# Nanobody design against a Methanomicrobiaceae polymer-forming cytoskeletal protein

Target, a polymer-forming cytoskeletal protein from Methanomicrobiaceae (possibly one domain of it): MKVFRDGNTFIAPAGSYFEGNVKINGDFVVPPLTHFWGVLDVAGNLELGPRSSVKSRVLCRNAVIGPHTEINGPLRASGDVTICDSAKIKTIEAAGDVILRPGVETGDVKSEGTIYVYGKVKSGKLFGRQVKVLRDPIQNPNPVSEDPRVPLRKDRSSSL

Starting binder, a 118-residue nanobody: QVQLVESGGGLVRPGGSLRLSCAASGSIFWGYILGWYRQAPGKQRELVARIYTGIITRYADSVKGRFTISRDNAKNAVYLQMNSLKPEDTAVYYCNALDYERGLRQYWGQGTQVTVSS

Here is the predicted structure of the unmutated complex.
């Protein structure tokens, strides 16, 4: 199974299926519909594309976990974690902030920072320095943000 | 099929700032790597900045610390904030989308002119 390389960023090929454990010594970009049967161990940042799956644990620095993904083991991040809409994760542990978007299903979530819950989420216990429950900012668009996580946390009405 | 439309170019003095915007048709942020390239007269098109889904970025050495790429999923837009502009930054800037689901197919905008001059 080949992995494309762009400097220190590794990119999985579309439609990839990894039978064993995967260890990436940099940042890892995973396209949609990519499936891992073993451990996914990423030294850098992980971007896991929509509808992808990992059958075992995921280790990384920062993570963006795409919508409708499934991680059947613990997700352990040494930085920030964003879990996009309707993803299913067994448990989450992050040294930074955790963002849970609408429709996410997870077990216990542990964060050394703030856990942001946007809309309706099914979770176990949430352990963070703070837990903030907010309206989904995508339904109420915010000003342009340079943060790749969810838009600024404002309660703002707007029409589509 | 993806359509990309750039805006925000113009004439600016050295040391000034501009913000380029690129509007994309449809929901393209997943499955696509987005970027900005530039081409000065008589030179080859070169990468300026690249952003994957939101947290992984790459910059050309000549723009590190001065330019920032970002994307806004709600607006289907990608941005290039250009600070501390130099005459060497004068070029046509192109928005690019690389479809890594379909064999690394690329889509290009029409370009927006940035001129940095006294």
């Amino acid at each position: 199974m080949k992995v494309f390389r762009d400097g220190n960023t590794f990119i999985a090929p579309a439609g990839s299926y990894f039978e064993g454990n995967v260890k990436i010594n940099g940042d890892f970009v995973v396209p949609p519909l990519t499936h891992f049967w073993g451990v996914l161990d990423v030294a850098g940042n992980l971007e896991l594309g929509p509808r992808s799956s990992v059958k075992s644990r995921v280790l990384c620095r920062n993570a963006v976990i795409g919508p409708h993904t499934e991680i059947n083991g613990p997700l352990r991040a040494s930085g920030d974690v964003t879990i996009c809409d309707s993803a299913k994760i067994k448990t989450i542990e992050a040294a930074g902030d955790v963002i849970l978007r609408p429709g996410v299903e997870t077990g216990d979530v542990k964060s050394e920072g703030t856990i942001y819950v946007y809309g309706k989420v099914k979770s176990g216990k949430l352990f963070g320095r703070q837990v903030k429950v907010l309206r989904d900012p995508i339904q109420n668009p915010n000003p342009v943000s340079e943060d790749p996580r969810v838009p600024l946390r404002k309660d703002r009405s707007s029409s589509l | 099929q993806v359509q990309l439309v750039e805006s925000g170019g113009g004439l600016v003095r050295p040391g000034g700032s501009l913000r380029l915007s690129c509007a994309a048709s449809g929901s393209i942020f997943w499955g696509y790597i987005l970027g900005w390239y530039r081409q000065a007269p008589g030179k080859q098109r070169e990468l300026v900045a690249r952003i994957y889904t939101g947290i992984i970025t790459r910059y050309a050495d000549s723009v590190k610390g001065r330019f920032t790429i970002s994307r806004d999923n709600a607006k289907n837009a990608v941005y290039l904030q250009m600070n501390s502009l130099k005459p060497e930054d004068t070029a046509v800037y192109y928005c690019n989308a690389l479809d890594y689901e379909r064999g690394l197919r690329q889509y290009w905008g029409q370009g927006t002119q940035v001129t940095v001059s006294s």

The site spans target strand residues such as D6, T9, I11, V29, E47 and V64, and loop residues such as D27, P31, P32, N45 and P50. The binder's CDR2 initially hydrogen-bonds to E47 and forms salt bridges with D6, while CDR1 and CDR3 lie against proline-containing loops.

All structures and binding outcomes here are computed, not measured. Numbering is sequential along each chain, with no antibody scheme. Edits are always to the binder, and each trial is compared with the baseline, the best design up to that point.

## Trial 1: T53→S

The predicted change in binding for T53→S is negligible. In CDR2, T53 packs against target E47 and hydrogen-bonds to it, including through the backbone. Serine keeps the bonds but loses the packing as the pose shifts, suggesting that threonine's methyl group adds little. The starting design remains the baseline.

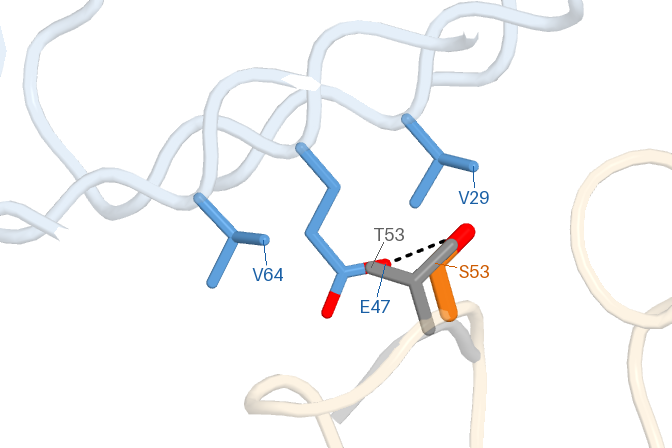
T53→S beside target V29, E47 and V64, with the old side chain in gray, the new one in orange and target residues in blue. These views use one predicted model apiece and draw its polar contacts as dashes; the text goes by what most predictions agree on, which may be fewer bonds.

## Trial 2: G54→A + E101→L

Predicted binding by the G54→A + E101→L variant surpasses that of the baseline. In CDR2, A54 retains glycine's backbone hydrogen bond to target E47 and adds packing against E47 and V64. In CDR3, E101 touches target P32, whereas L101 reaches P31 too. The pose moves, and binder Y100 picks up target I11.

Both edits put nonpolar groups against nonpolar surface, which may explain the gain, though their shares cannot be separated. Both carry forward.

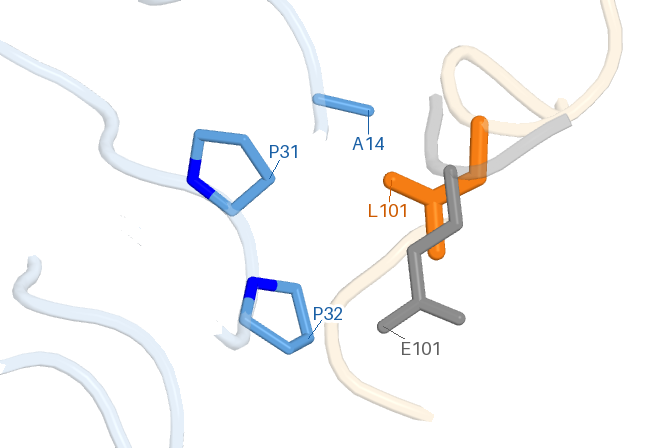
E101→L with target A14, P31 and P32.

## Trial 3: W30→Y + I55→W

Once W30→Y + I55→W is in the sequence, affinity is expected to be far lower. In the baseline, CDR1's W30 covers target P32, E47 through P50, G66 and P67. CDR2's I55 sits against target N45, E47, N62, V64 and R149, with a backbone hydrogen bond to E47.

The variant has no reliable modelled pose. Tyrosine may cover too little surface, tryptophan may crowd position 55, or both. Neither edit is kept.

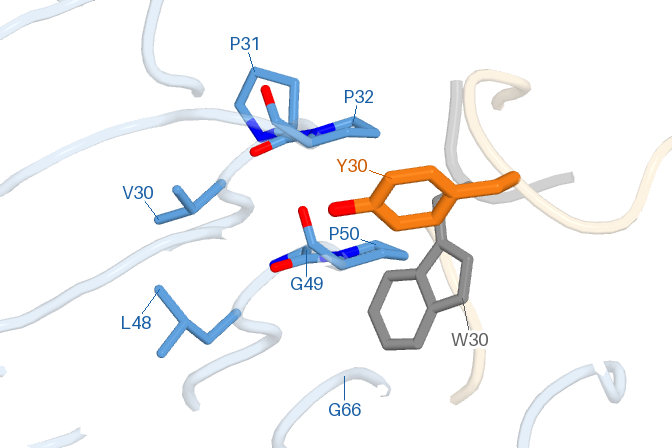
W30→Y, laid onto the earlier design's pose, with target P31, P32, L48, G49, P50 and G66.

## Trial 4: T53→S + L104→G

For T53→S + L104→G, the prediction is a large decrease in binding. T53 hydrogen-bonds to target E47, while L104 in CDR3 has no consistent target contact. The variant cannot be placed with confidence, and the old contacts do not explain why.

Serine was tolerated in the starting design, so glycine loosening CDR3 is one possibility, but L104→G is not tested alone. The baseline stands.

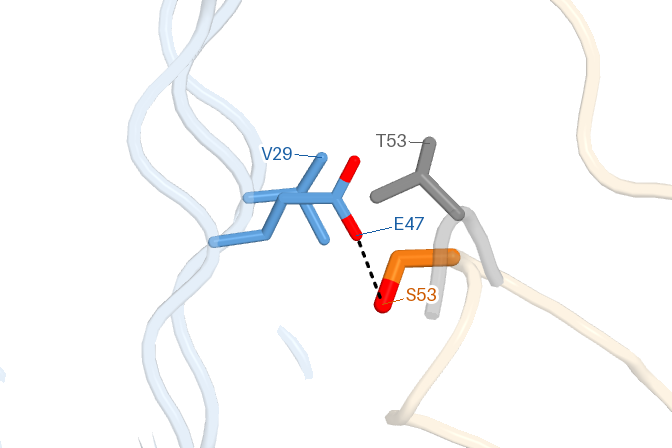
T53→S with target V29 and E47.

## Trial 5: T53→A

Modelled binding by the T53→A variant resembles that of the baseline. Alanine has no hydroxyl, so the side-chain hydrogen bond to target E47 disappears, while the backbone bond survives a shift in pose. The hydroxyl therefore seems dispensable. T53 stays.

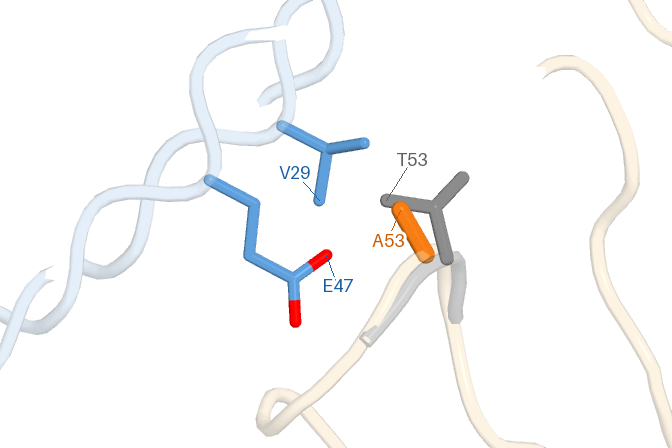
T53→A with target V29 and E47.

## Trial 6: Y52→W

With Y52→W in the sequence, predicted affinity is lower. Y52 in CDR2 hydrogen-bonds to target D6 and rests on T9, I11 and V29. Tryptophan is bulkier and places its hydrogen-bond donor differently, so it may fit this spot poorly, although no dependable pose is available to check. The edit is dropped.

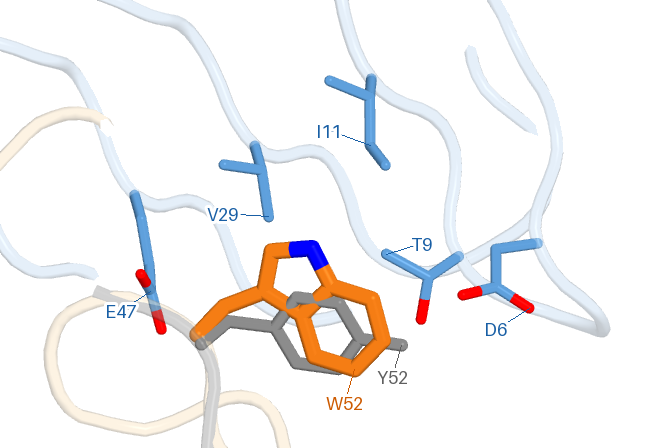
Y52→W with target D6, T9, I11, V29 and E47.

## Trial 7: Y52→I + I56→L

The computed effect of Y52→I + I56→L is a large decrease in binding. Isoleucine at 52 cannot reproduce tyrosine's hydrogen bond to target D6. I56, also in CDR2, packs against target D27, N45 and E47 and bonds to E47 through the backbone, and leucine changes the branching of that side chain. The variant's placement is uncertain, and either edit could be responsible. Both are discarded.

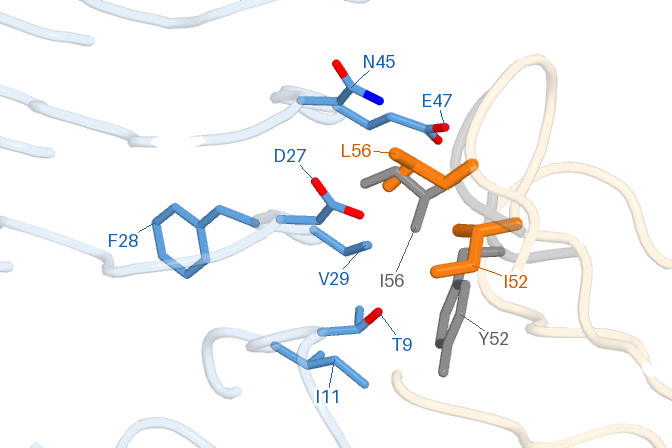
Y52→I + I56→L with target T9, I11, D27, V29, N45 and E47.

## Trial 8: A54→M

Predicted binding by the A54→M variant is on a par with the baseline. Methionine keeps the backbone hydrogen bond to target E47 and the contact with V64. In the shifted pose it no longer packs against E47, but binder T53 does. Position 54 appears to have room for a longer side chain without benefiting from it. A54 is retained.

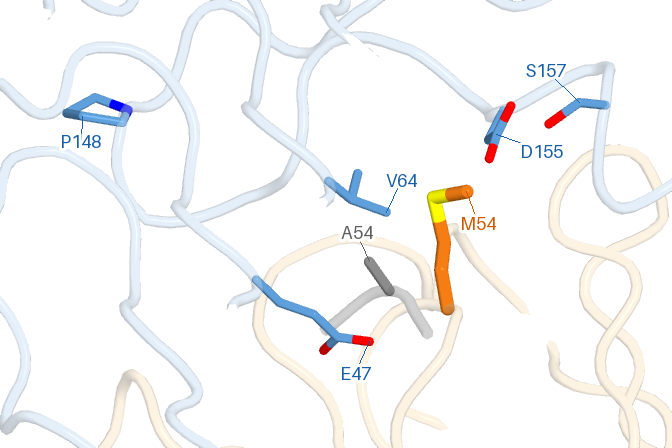
A54→M with target E47, V64 and P148.

## Trial 9: Y52→D + I55→L

Once Y52→D + I55→L is introduced, affinity is expected to fall sharply. Aspartate replaces the ring lying on target T9, I11 and V29 with a negative charge near the acidic D6 and E47. Leucine reshapes the side chain that meets target N45, N62 and V64. Repulsion and poorer fit are both plausible, but no trustworthy pose emerges to distinguish them. The baseline is unchanged.

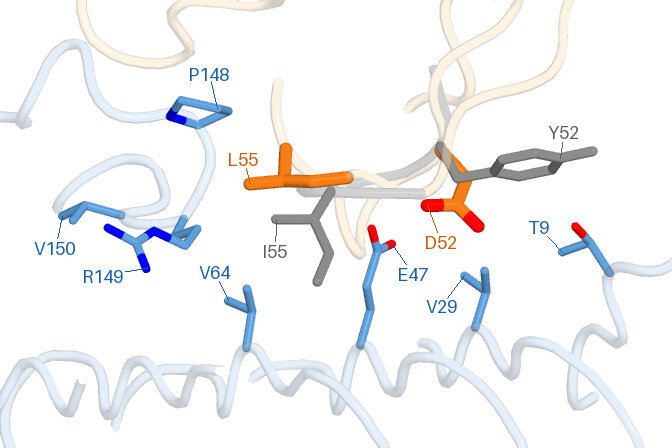
Y52→D + I55→L, laid onto the earlier design's pose, with target T9, V29, E47, V64 and R149.

## Trial 10: Y52→N

The predicted change in binding for Y52→N is a large decrease, and the complex is not confidently modelled. Asparagine is uncharged, so charge repulsion is not needed for a loss at this position. A short polar side chain may still take up space near target T9, I11 and V29 without supplying tyrosine's packing. The edit is not kept.

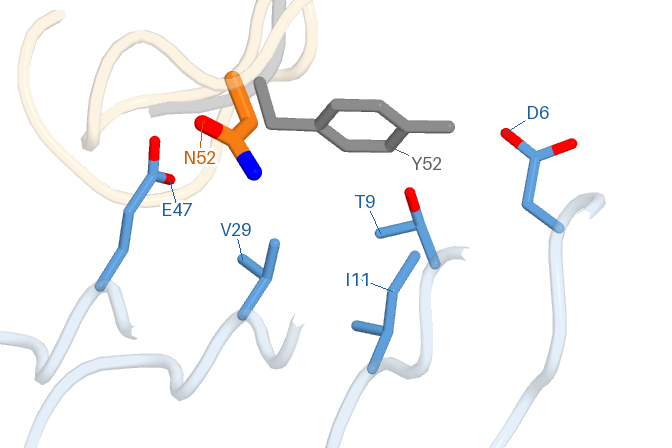
Y52→N, laid onto the earlier design's pose, with target D6, T9, I11, V29 and E47.

## Trial 11: I55→E + L101→I

Modelled binding by the I55→E + L101→I variant trails the baseline by a wide margin. Glutamate brings a negative charge to where I55 packs against target E47 and V64. Isoleucine alters the shape that L101 presents to target P31 and P32. The charge looks unfavorable, but the edits come together and the resulting pose is unreliable, so the cause stays open. Neither carries forward.

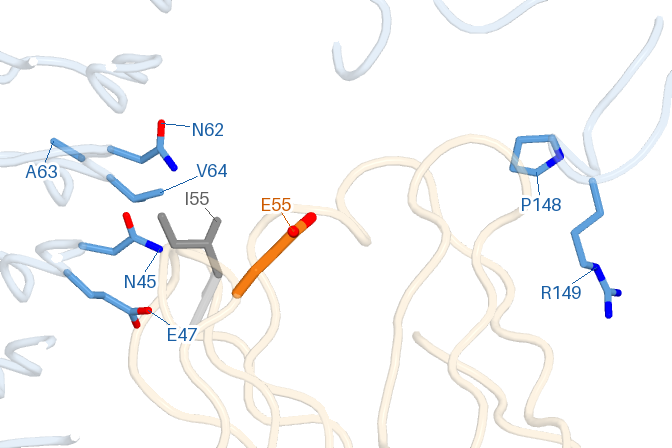
I55→E with target N45, E47, N62, V64 and R149.

## Trial 12: I55→R

With I55→R in place, predicted affinity is far lower, and no convincing pose is found. Arginine could in principle pair with target E47, but it is long and flexible, and target R149 is also nearby. Together with the other variants at 55, this suggests that the patch around target N62 and V64 suits isoleucine's compact, nonpolar shape. I55 stays.

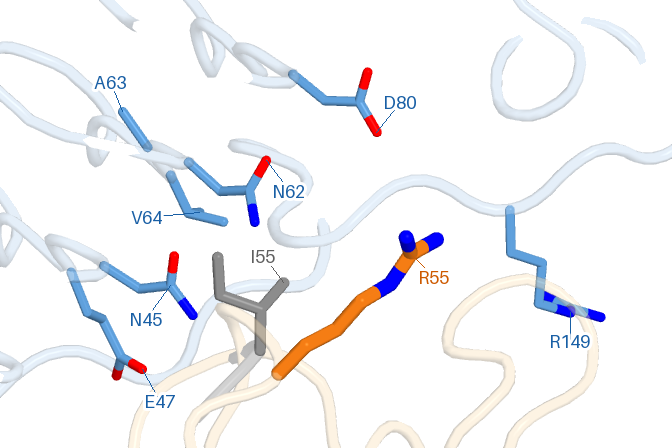
I55→R with target N45, E47, N62, V64 and R149.

## Trial 13: T53→N

For T53→N, the prediction is an increase in binding. Asparagine keeps threonine's backbone and side-chain hydrogen bonding to target E47. As the pose adjusts, binder Y52 leaves target I11 and binder A54 stops packing against E47.

These contacts do not explain the gain. Since serine and alanine made little difference, the amide may offer a geometry toward E47 that the shorter side chains cannot. N53 joins the baseline.

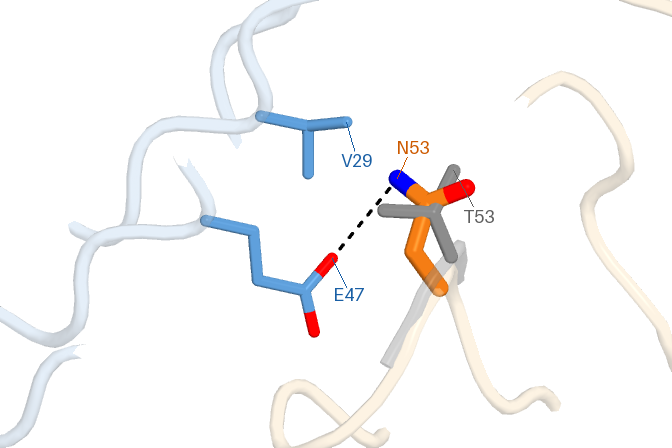
T53→N with target V29 and E47.

## Trial 14: I56→V

Predicted binding by the I56→V variant falls short of the baseline. Valine preserves the backbone hydrogen bond to target E47 and the packing against D27, N45 and E47, and in a shifted pose it also touches T9 and V29. Touching more residues need not mean fitting better: the smaller side chain may fill the space less well. I56 is retained.

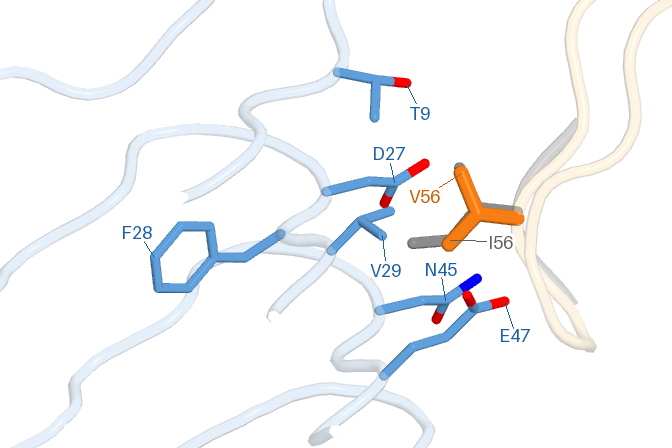
I56→V with target T9, D27, V29, N45 and E47.

## Trial 15: Y52→G

Once Y52→G is in the sequence, affinity is expected to be far higher. Tyrosine's hydrogen bond to target D6 and its packing on T9 and V29 vanish, and glycine only grazes E47. In the new pose, binder I33 meets target I11, N53 packs against E47 and L104 reaches F4, while L101 lets go of P32.

Removing the side chain may let the binder settle differently, through extra space or backbone freedom that tryptophan, isoleucine, aspartate and asparagine cannot offer. Those were tried before N53 was present, so the background may matter too. G52 is kept.

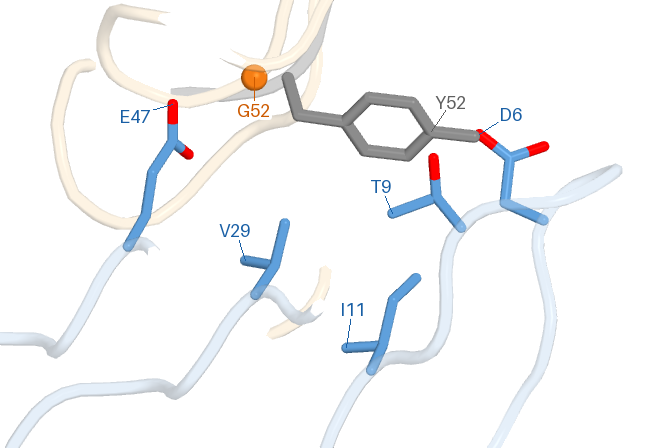
Y52→G with target D6, T9, I11, V29 and E47.

## The resulting design

The best design carries Y52→G + T53→N + G54→A + E101→L. It is predicted to bind far better than the starting nanobody, with a confidently modelled interface.

Final sequence: QVQLVESGGGLVRPGGSLRLSCAASGSIFWGYILGWYRQAPGKQRELVARIGNAIITRYADSVKGRFTISRDNAKNAVYLQMNSLKPEDTAVYYCNALDYLRGLRQYWGQGTQVTVSS

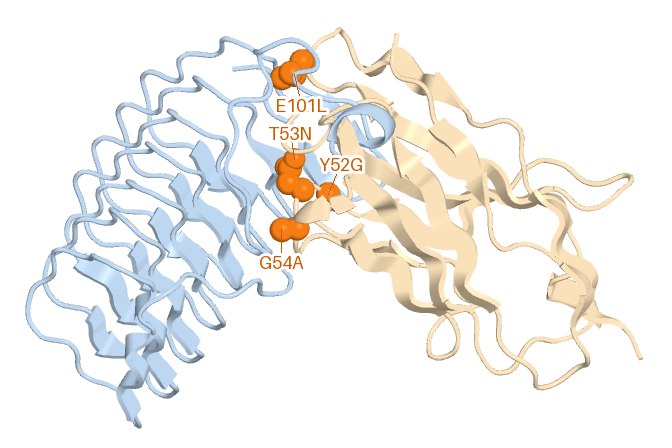
The whole final complex, with the target in pale blue, the binder in pale orange and side chains that differ from the start as orange spheres.

## What this target wants from a binder

The predictions favor a CDR2 whose positions 53 to 56 make backbone hydrogen bonds to target E47. Along this stretch they prefer asparagine at 53 and isoleucine at 55 and 56, while 54 accepts alanine or methionine. Glycine does best at 52, at least alongside N53, even though tyrosine there makes attractive contacts.

Around this core, the model has binder W30 spreading its large ring over the target's G49, P50, G66 and P67, and binder R50 forming a salt bridge with target D6, whose backbone bonds to binder R58. Binder I33 and Y100 meet target I11, with Y100 extending to V29 and P31, while binder L98 touches target D6 and L104 touches F4. These roles rest on modelled contacts, not on isolated edits. L101 arrives together with A54 and is not among the final contacts, so its own value is uncertain.

The predictions argue against tryptophan or asparagine at 52, arginine at 55 and valine at 56. Isoleucine or aspartate at 52, the other replacements at 55, and W30→Y, I56→L, L101→I and L104→G also call for caution, though each appears only within an unfavorable pair.